Engineer: The target is a tautomerase cis-CaaD-like domain-containing protein from Dothideales, possibly just one domain, and the binder is a 73-residue minibinder.

Target: MPAYEVEHITRLTDDQKDQLAEAITKIHSQQFSTPKLFVNVRITDVSNHRTYVAGKQYKSNRIFAYVRHGPSRTQSDYDAVSNALEEAWNTIVPGTELRLVMFYGAIVAGMEAGLNIPPAGQDAAWIMENWDKFVERADAGDEHFKDLVEEYKGRN

Starting design: GAMDFKKSFLKKAVKDGIIDDDARKAAEKYVSENGREKLEKAKSKRRQVIIIIQLMSEQGLSQDAQLALFHSQ

Backbone model:
């Protein structure tokens, strides 16, 4: 359900991009109980874009997180994610700065993989109600849904 | 019946370390008081599991625990 947008000015290898997407997915999934299949990451080279800080041109690496928000989610939850993302960046892309992580808690509804997404904090209930659909898609040969089914077999 | 399944499900949840015995006792009471009719009408064990977990969620069961219970079968 979230959409993370990594905007980078630092040159990233394909391996660094894969590691960043994996780290973002793991951090969000662990914090909010969201299945990994429903964590979206886009990585965009913005080194040719004009960007400004304090009214002056300033190129930077940034992460924007578009998320659901609701009573179950606190400032402390978002701060924990922000700090974990900065730590992951520093490990994966050493010697560079992640300038900001910013959350937009404005996702009120949507469709993802042909399903209406749940309110924030209802991920588990939604997974349980749709579990047979997930298995059906996996059995029909969808590798992404096979990975989802395997993800939850390991939770036992 | 459905109430016997509820009892065995909750006992297994403690054995598996997903909930403690105080949580089991609270769930036994709440599910019996609020979920009997829904559980007795359920057409499958899968539906019974979902009903029990949803009722426990109303009492504050974490999402991680909900998923662990659901997939522990």

How does the binder sit?

Analyst: Every structure and effect here comes from a model's prediction of the interface, not from measurement. The binder rests mainly on a helical stretch of the target, D123 to D132. Its helix 3 puts I50 and I53 against target M128, with R46, R47 and Q54 reaching the target's acidic E129 and D132. Its helix 4 runs from Q63 and D64, near target S33, to L67, F70 and H71, which cover a hydrophobic patch including target I127, W131 and Y152.

Engineer: Binder R46 forms a salt bridge with target D132, and L67 packs against target A124, I127 and Y152. Would you call R46Y+L67F a stronger or weaker binder?

Analyst: Weaker, by prediction. The mutant has no reliable pose. Losing the charge pair or crowding the leucine's site could each be responsible.

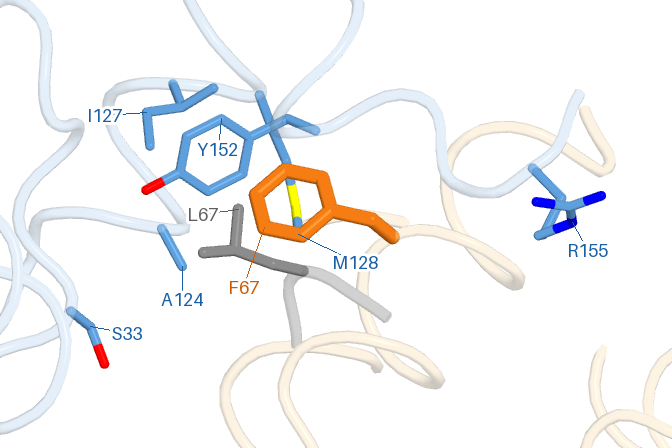
L67F near target A124, I127 and Y152, with the old side chain gray, the new one orange and target residues blue. Each close-up shows one of several predicted models, with close polar atoms joined by dashes; the text follows the consensus of the predictions, so the two can differ.

Engineer: Binder Q54 hydrogen-bonds to target E129, while A68 only grazes target N156. After Q54A+A68S, does binding go down?

Analyst: Yes, predicted binding falls, and the placement is uncertain. Alanine cannot make that hydrogen bond, but the serine may also contribute.

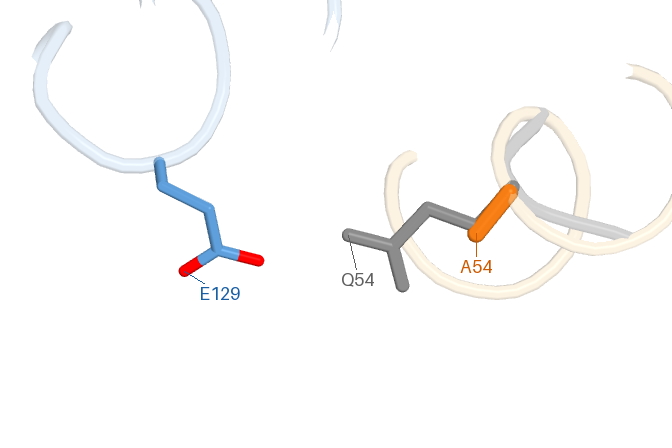
Q54A laid onto the earlier design's pose, beside target E129.

Engineer: Binder R47 pairs with target E129. Q63 nestles against target S33, G121 and A124 and hydrogen-bonds to the backbone of D123 and A124. What is the expected effect of R47F+Q63Y?

Analyst: It is expected to diminish binding. No dependable pose emerges. One ring removes a salt bridge and the other may be too bulky for its niche, and their effects cannot be separated.

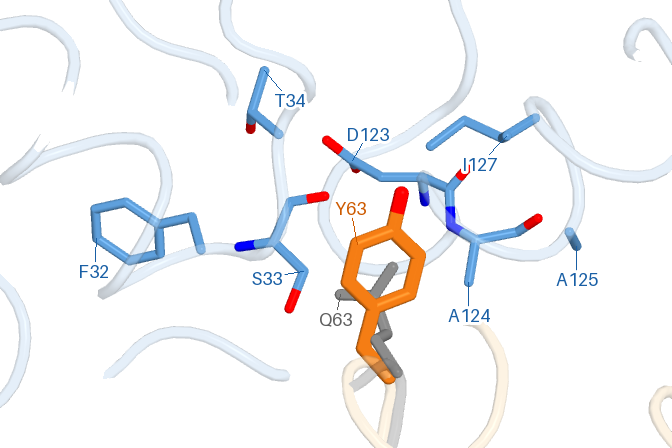
Q63Y laid onto the earlier design's pose, near target S33, D123 and A124.

Engineer: Take binder R46 alone, with its bridge to target D132. Is R46M a weaker or stronger partner?

Analyst: Weaker, the prediction suggests, with no settled pose. Methionine is long and flexible too, but probably lacks the polar tip an aspartate needs.

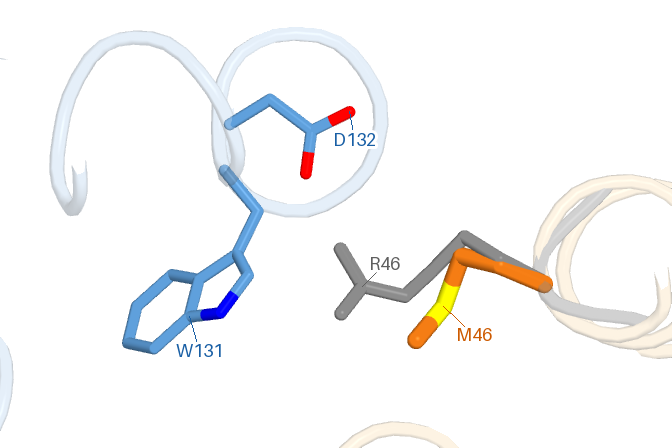
R46M laid onto the earlier design's pose, near target W131 and D132.

Engineer: Binder F70 lies against target M128 and W131. If F70Y were the only change, would binding remain the same?

Analyst: No, it is predicted to decrease. The model cannot place this mutant confidently. The added hydroxyl may be unwelcome between nonpolar side chains.

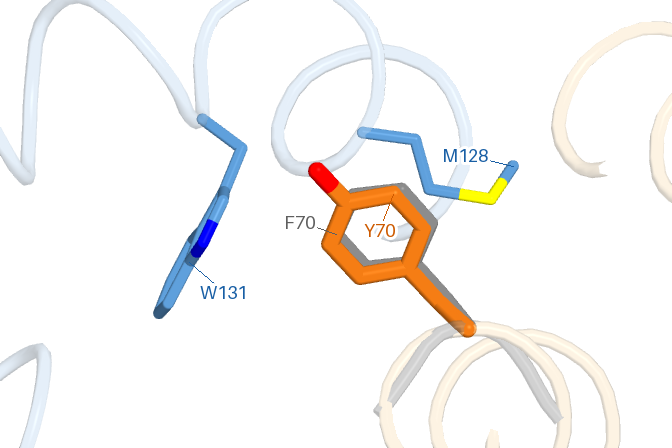
F70Y laid onto the earlier design's pose, with target M128 and W131.

Engineer: Binder Q63 reaches the target backbone at D123 and A124. Would Q63N make a stronger or weaker binder?

Analyst: Weaker in the model, and its pose is doubtful. Asparagine keeps the amide but is one carbon shorter, so it may not reach that backbone.

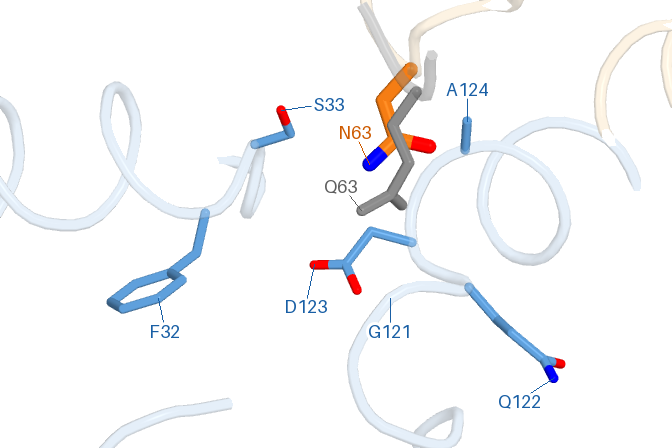
Q63N near target S33, G121, D123 and A124.

Engineer: Back to binder F70, on target M128 and W131. Does binding drop after F70L?

Analyst: Yes, computed binding drops, with no trustworthy pose. Leucine is hydrophobic but smaller and not flat, so ring size and shape probably matter.

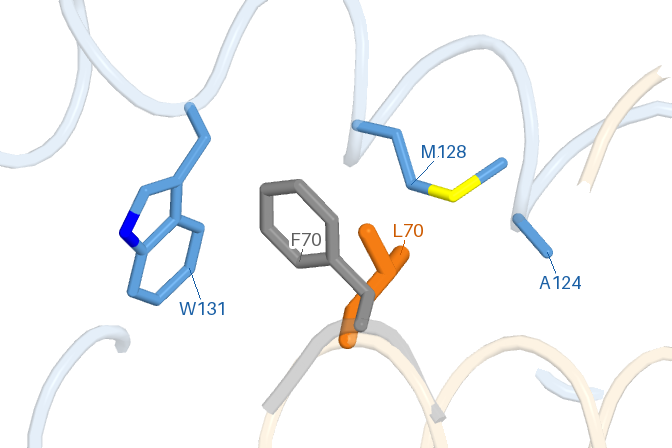
F70L laid onto the earlier design's pose, near target A124, M128 and W131.

Engineer: And what effect is expected from F70H, putting a different ring against those same target residues?

Analyst: It is expected to reduce binding, again without a firm placement. Histidine is smaller and more polar. Together, the swaps at 70 suggest a need for a full-sized, nonpolar ring. The starting design remains the best design so far.

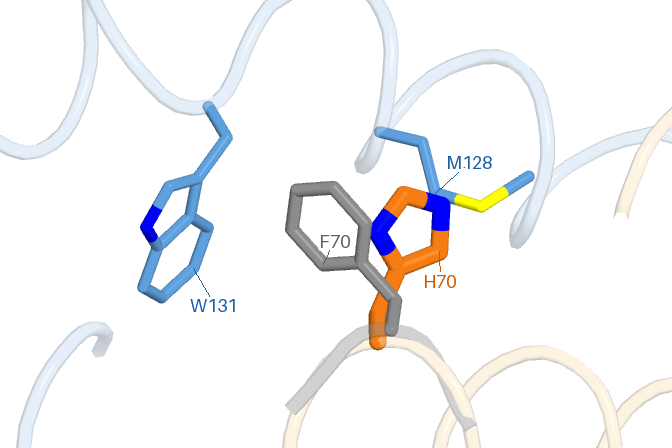
F70H laid onto the earlier design's pose, with target M128 and W131.

Engineer: Binder H71 touches target W131 and Y152, and its backbone hydrogen-bonds to target N156. Is H71F a weaker or stronger partner?

Analyst: Much stronger, by prediction, and it becomes the best design so far. F71 still packs against W131 and Y152, though the bond to N156 is gone. A nonpolar ring probably suits these aromatic neighbours better and costs less to take out of water.

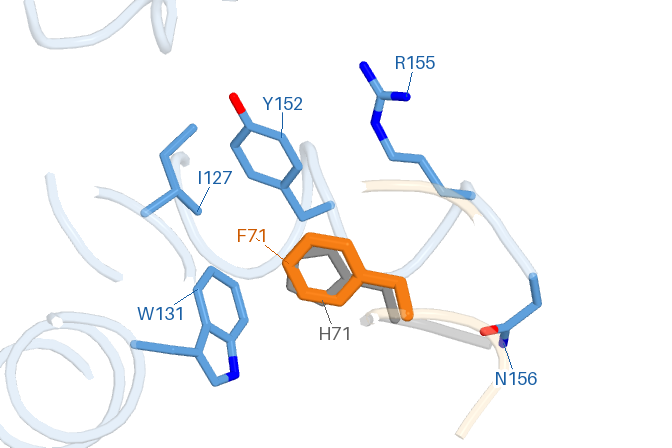
H71F among target I127, W131, Y152 and N156.

Engineer: In that design, binder Q54 only brushes target E129, and Q63 bonds to the target backbone at F32, D123 and A124. With Q54N+Q63E added, would binding stay the same?

Analyst: No, it is predicted to increase, so both swaps carry forward. N54 lightly touches target A125 and M128. E63 keeps the packing and the bonds to D123 and A124, loses the one to F32, and sits near D123's like charge. Binder L67 gains contact with target R155. These contacts don't clearly explain the gain, and neither swap can be credited alone.

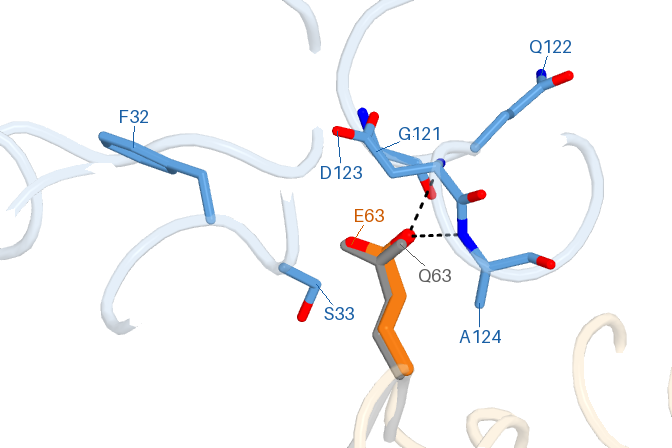
Q63E near target F32, S33, D123 and A124.

Engineer: Binder R47 still forms its salt bridge with target E129. Would you call R47T stronger or weaker?

Analyst: Weaker, as modelled. T47 makes no lasting contact with the target. Binder S72 gains a backbone hydrogen bond to target N156, but that apparently cannot replace the charge pair.

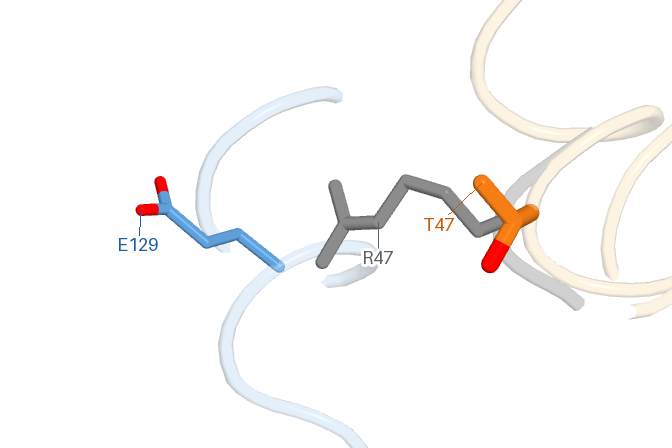
R47T near target E129.

Engineer: Binder I50 rests on target M128, while D64 hydrogen-bonds to target S33 and pairs with target R155. After I50F+D64E, does binding go down?

Analyst: Yes, sharply, in the prediction. F50 packs against M128 and E129, but E64 loses the R155 bridge and hardly reaches S33. Binder R47 also loses its bridge to E129, and L67 its contact with R155. Either larger side chain might be disturbing the fit.

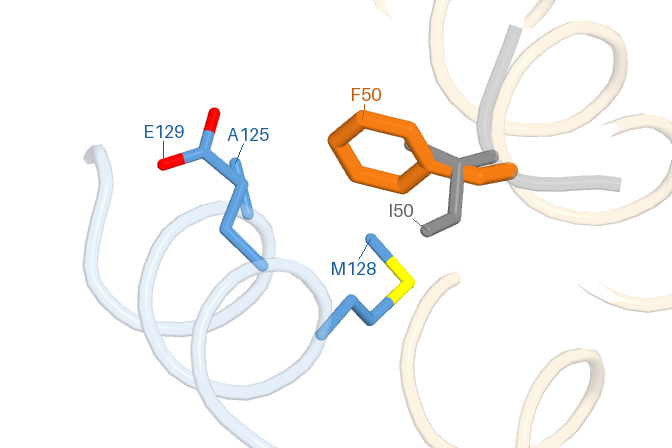
I50F near target A125, M128 and E129.

Engineer: Binder Q66 leans on target A124, and F71 on target W131 and Y152. What should I expect from Q66A+F71L?

Analyst: Greatly diminished binding is expected, and the pose becomes unreliable. Losing the ring at 71 is a plausible cause, given H71F, but trimming Q66 may also cost packing.

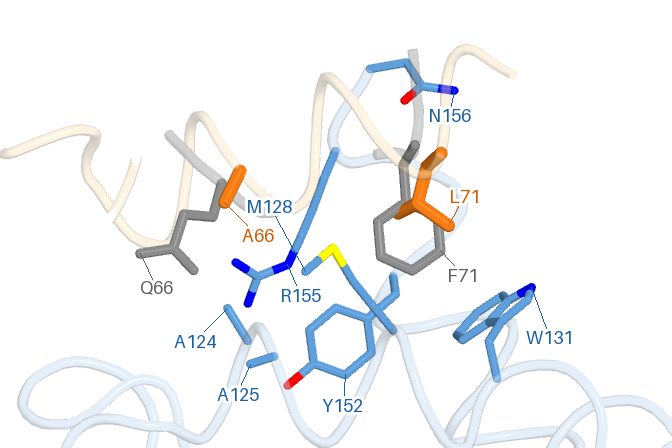
Q66A+F71L near target A124, W131 and Y152.

Engineer: Return to binder R47, paired with target E129. Is R47M a weaker or stronger partner?

Analyst: Weaker, according to the model. M47 finds no stable contact. Short threonine and long methionine both lose ground, which points to the positive charge as what matters here.

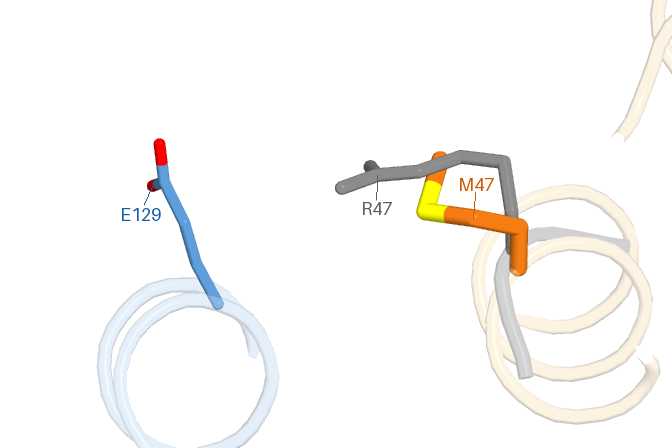
R47M near target E129.

Engineer: Binder R46 still bridges to target D132. If R46Q were the only difference from the best design so far, would binding remain the same?

Analyst: No, predicted binding rises, and this swap is kept. Q46 hydrogen-bonds to D132. Methionine fared worse here, though in the starting design, so a polar partner seems useful and a charge unnecessary. The contacts don't show why glutamine beats arginine.

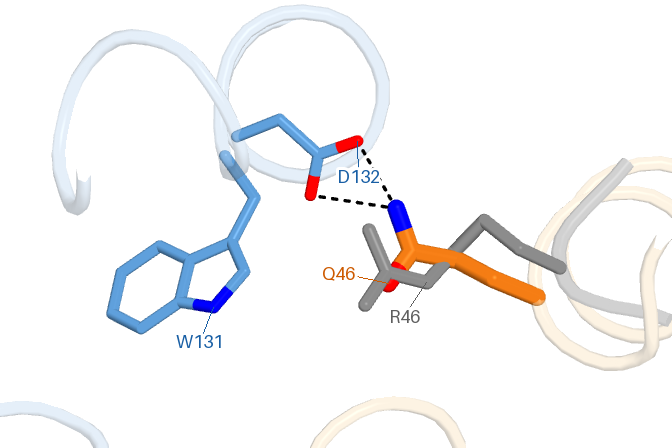
R46Q near target W131 and D132.

Engineer: Binder I53 sits against target M128. Would I53F be a stronger or weaker binder?

Analyst: Far weaker, by prediction, with no credible pose. The ring is probably too bulky for the space beside M128, or it may upset the binder's own packing.

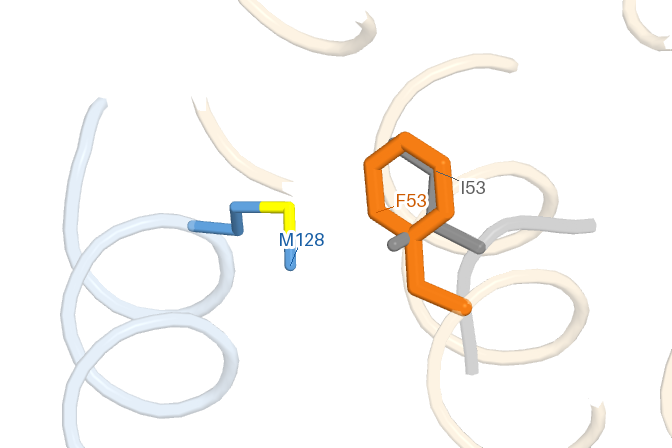
I53F beside target M128.

Engineer: Binder K7, in helix 1, has no regular target contact. E63 bonds to the target backbone at D123 and A124, close to D123's negative charge. After K7R+E63Q, does binding go down?

Analyst: No, it is predicted to stay about level, and neither swap is kept. R7 makes no lasting contact either. Q63 keeps the packing and backbone bonds and regains the bond to target F32. Unless the swaps offset each other, charge at 63 matters little, which hints that Q54N contributed to the earlier gain.

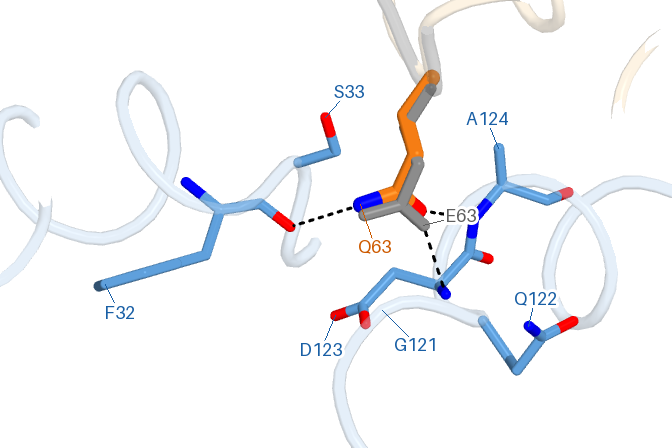
E63Q near target F32, S33, D123 and A124.

Engineer: Which design is best overall?

Analyst: The one with R46Q+Q54N+Q63E+H71F. It is predicted to bind far better than the start, with a confidently modelled interface.

Final design: GAMDFKKSFLKKAVKDGIIDDDARKAAEKYVSENGREKLEKAKSKQRQVIIIINLMSEQGLSEDAQLALFFSQ

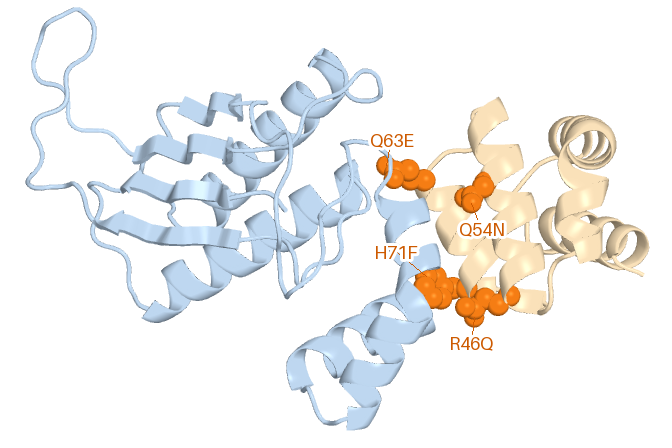
The final complex, with the target pale blue, the binder pale orange and side chains that differ from the start as orange spheres.

Engineer: So what does this target want from a binder?

Analyst: The predictions favor phenylalanine at binder 70 and 71, covering target I127, M128, W131 and Y152. Aliphatic side chains complete that patch, with binder I50 and I53 on target M128, and L67 on target A124 and I127.

Around it, they favor arginine at binder 47 for target E129, and glutamine at 46 as a hydrogen-bond partner for target D132. Position 63 suits glutamine or glutamate, long enough to reach the target backbone at D123 and A124. The best design also keeps D64 on target S33 and Q66 on target A124, and carries N54, though none of these is tested alone.

They disfavor a smaller or more polar residue at 70, histidine at 71, a ring at 53, methionine at 46, a shorter side chain at 63 and loss of the charge at 47. Rings at 50, 63 and 67 and leucine at 71 also look risky, but that evidence comes only from paired swaps.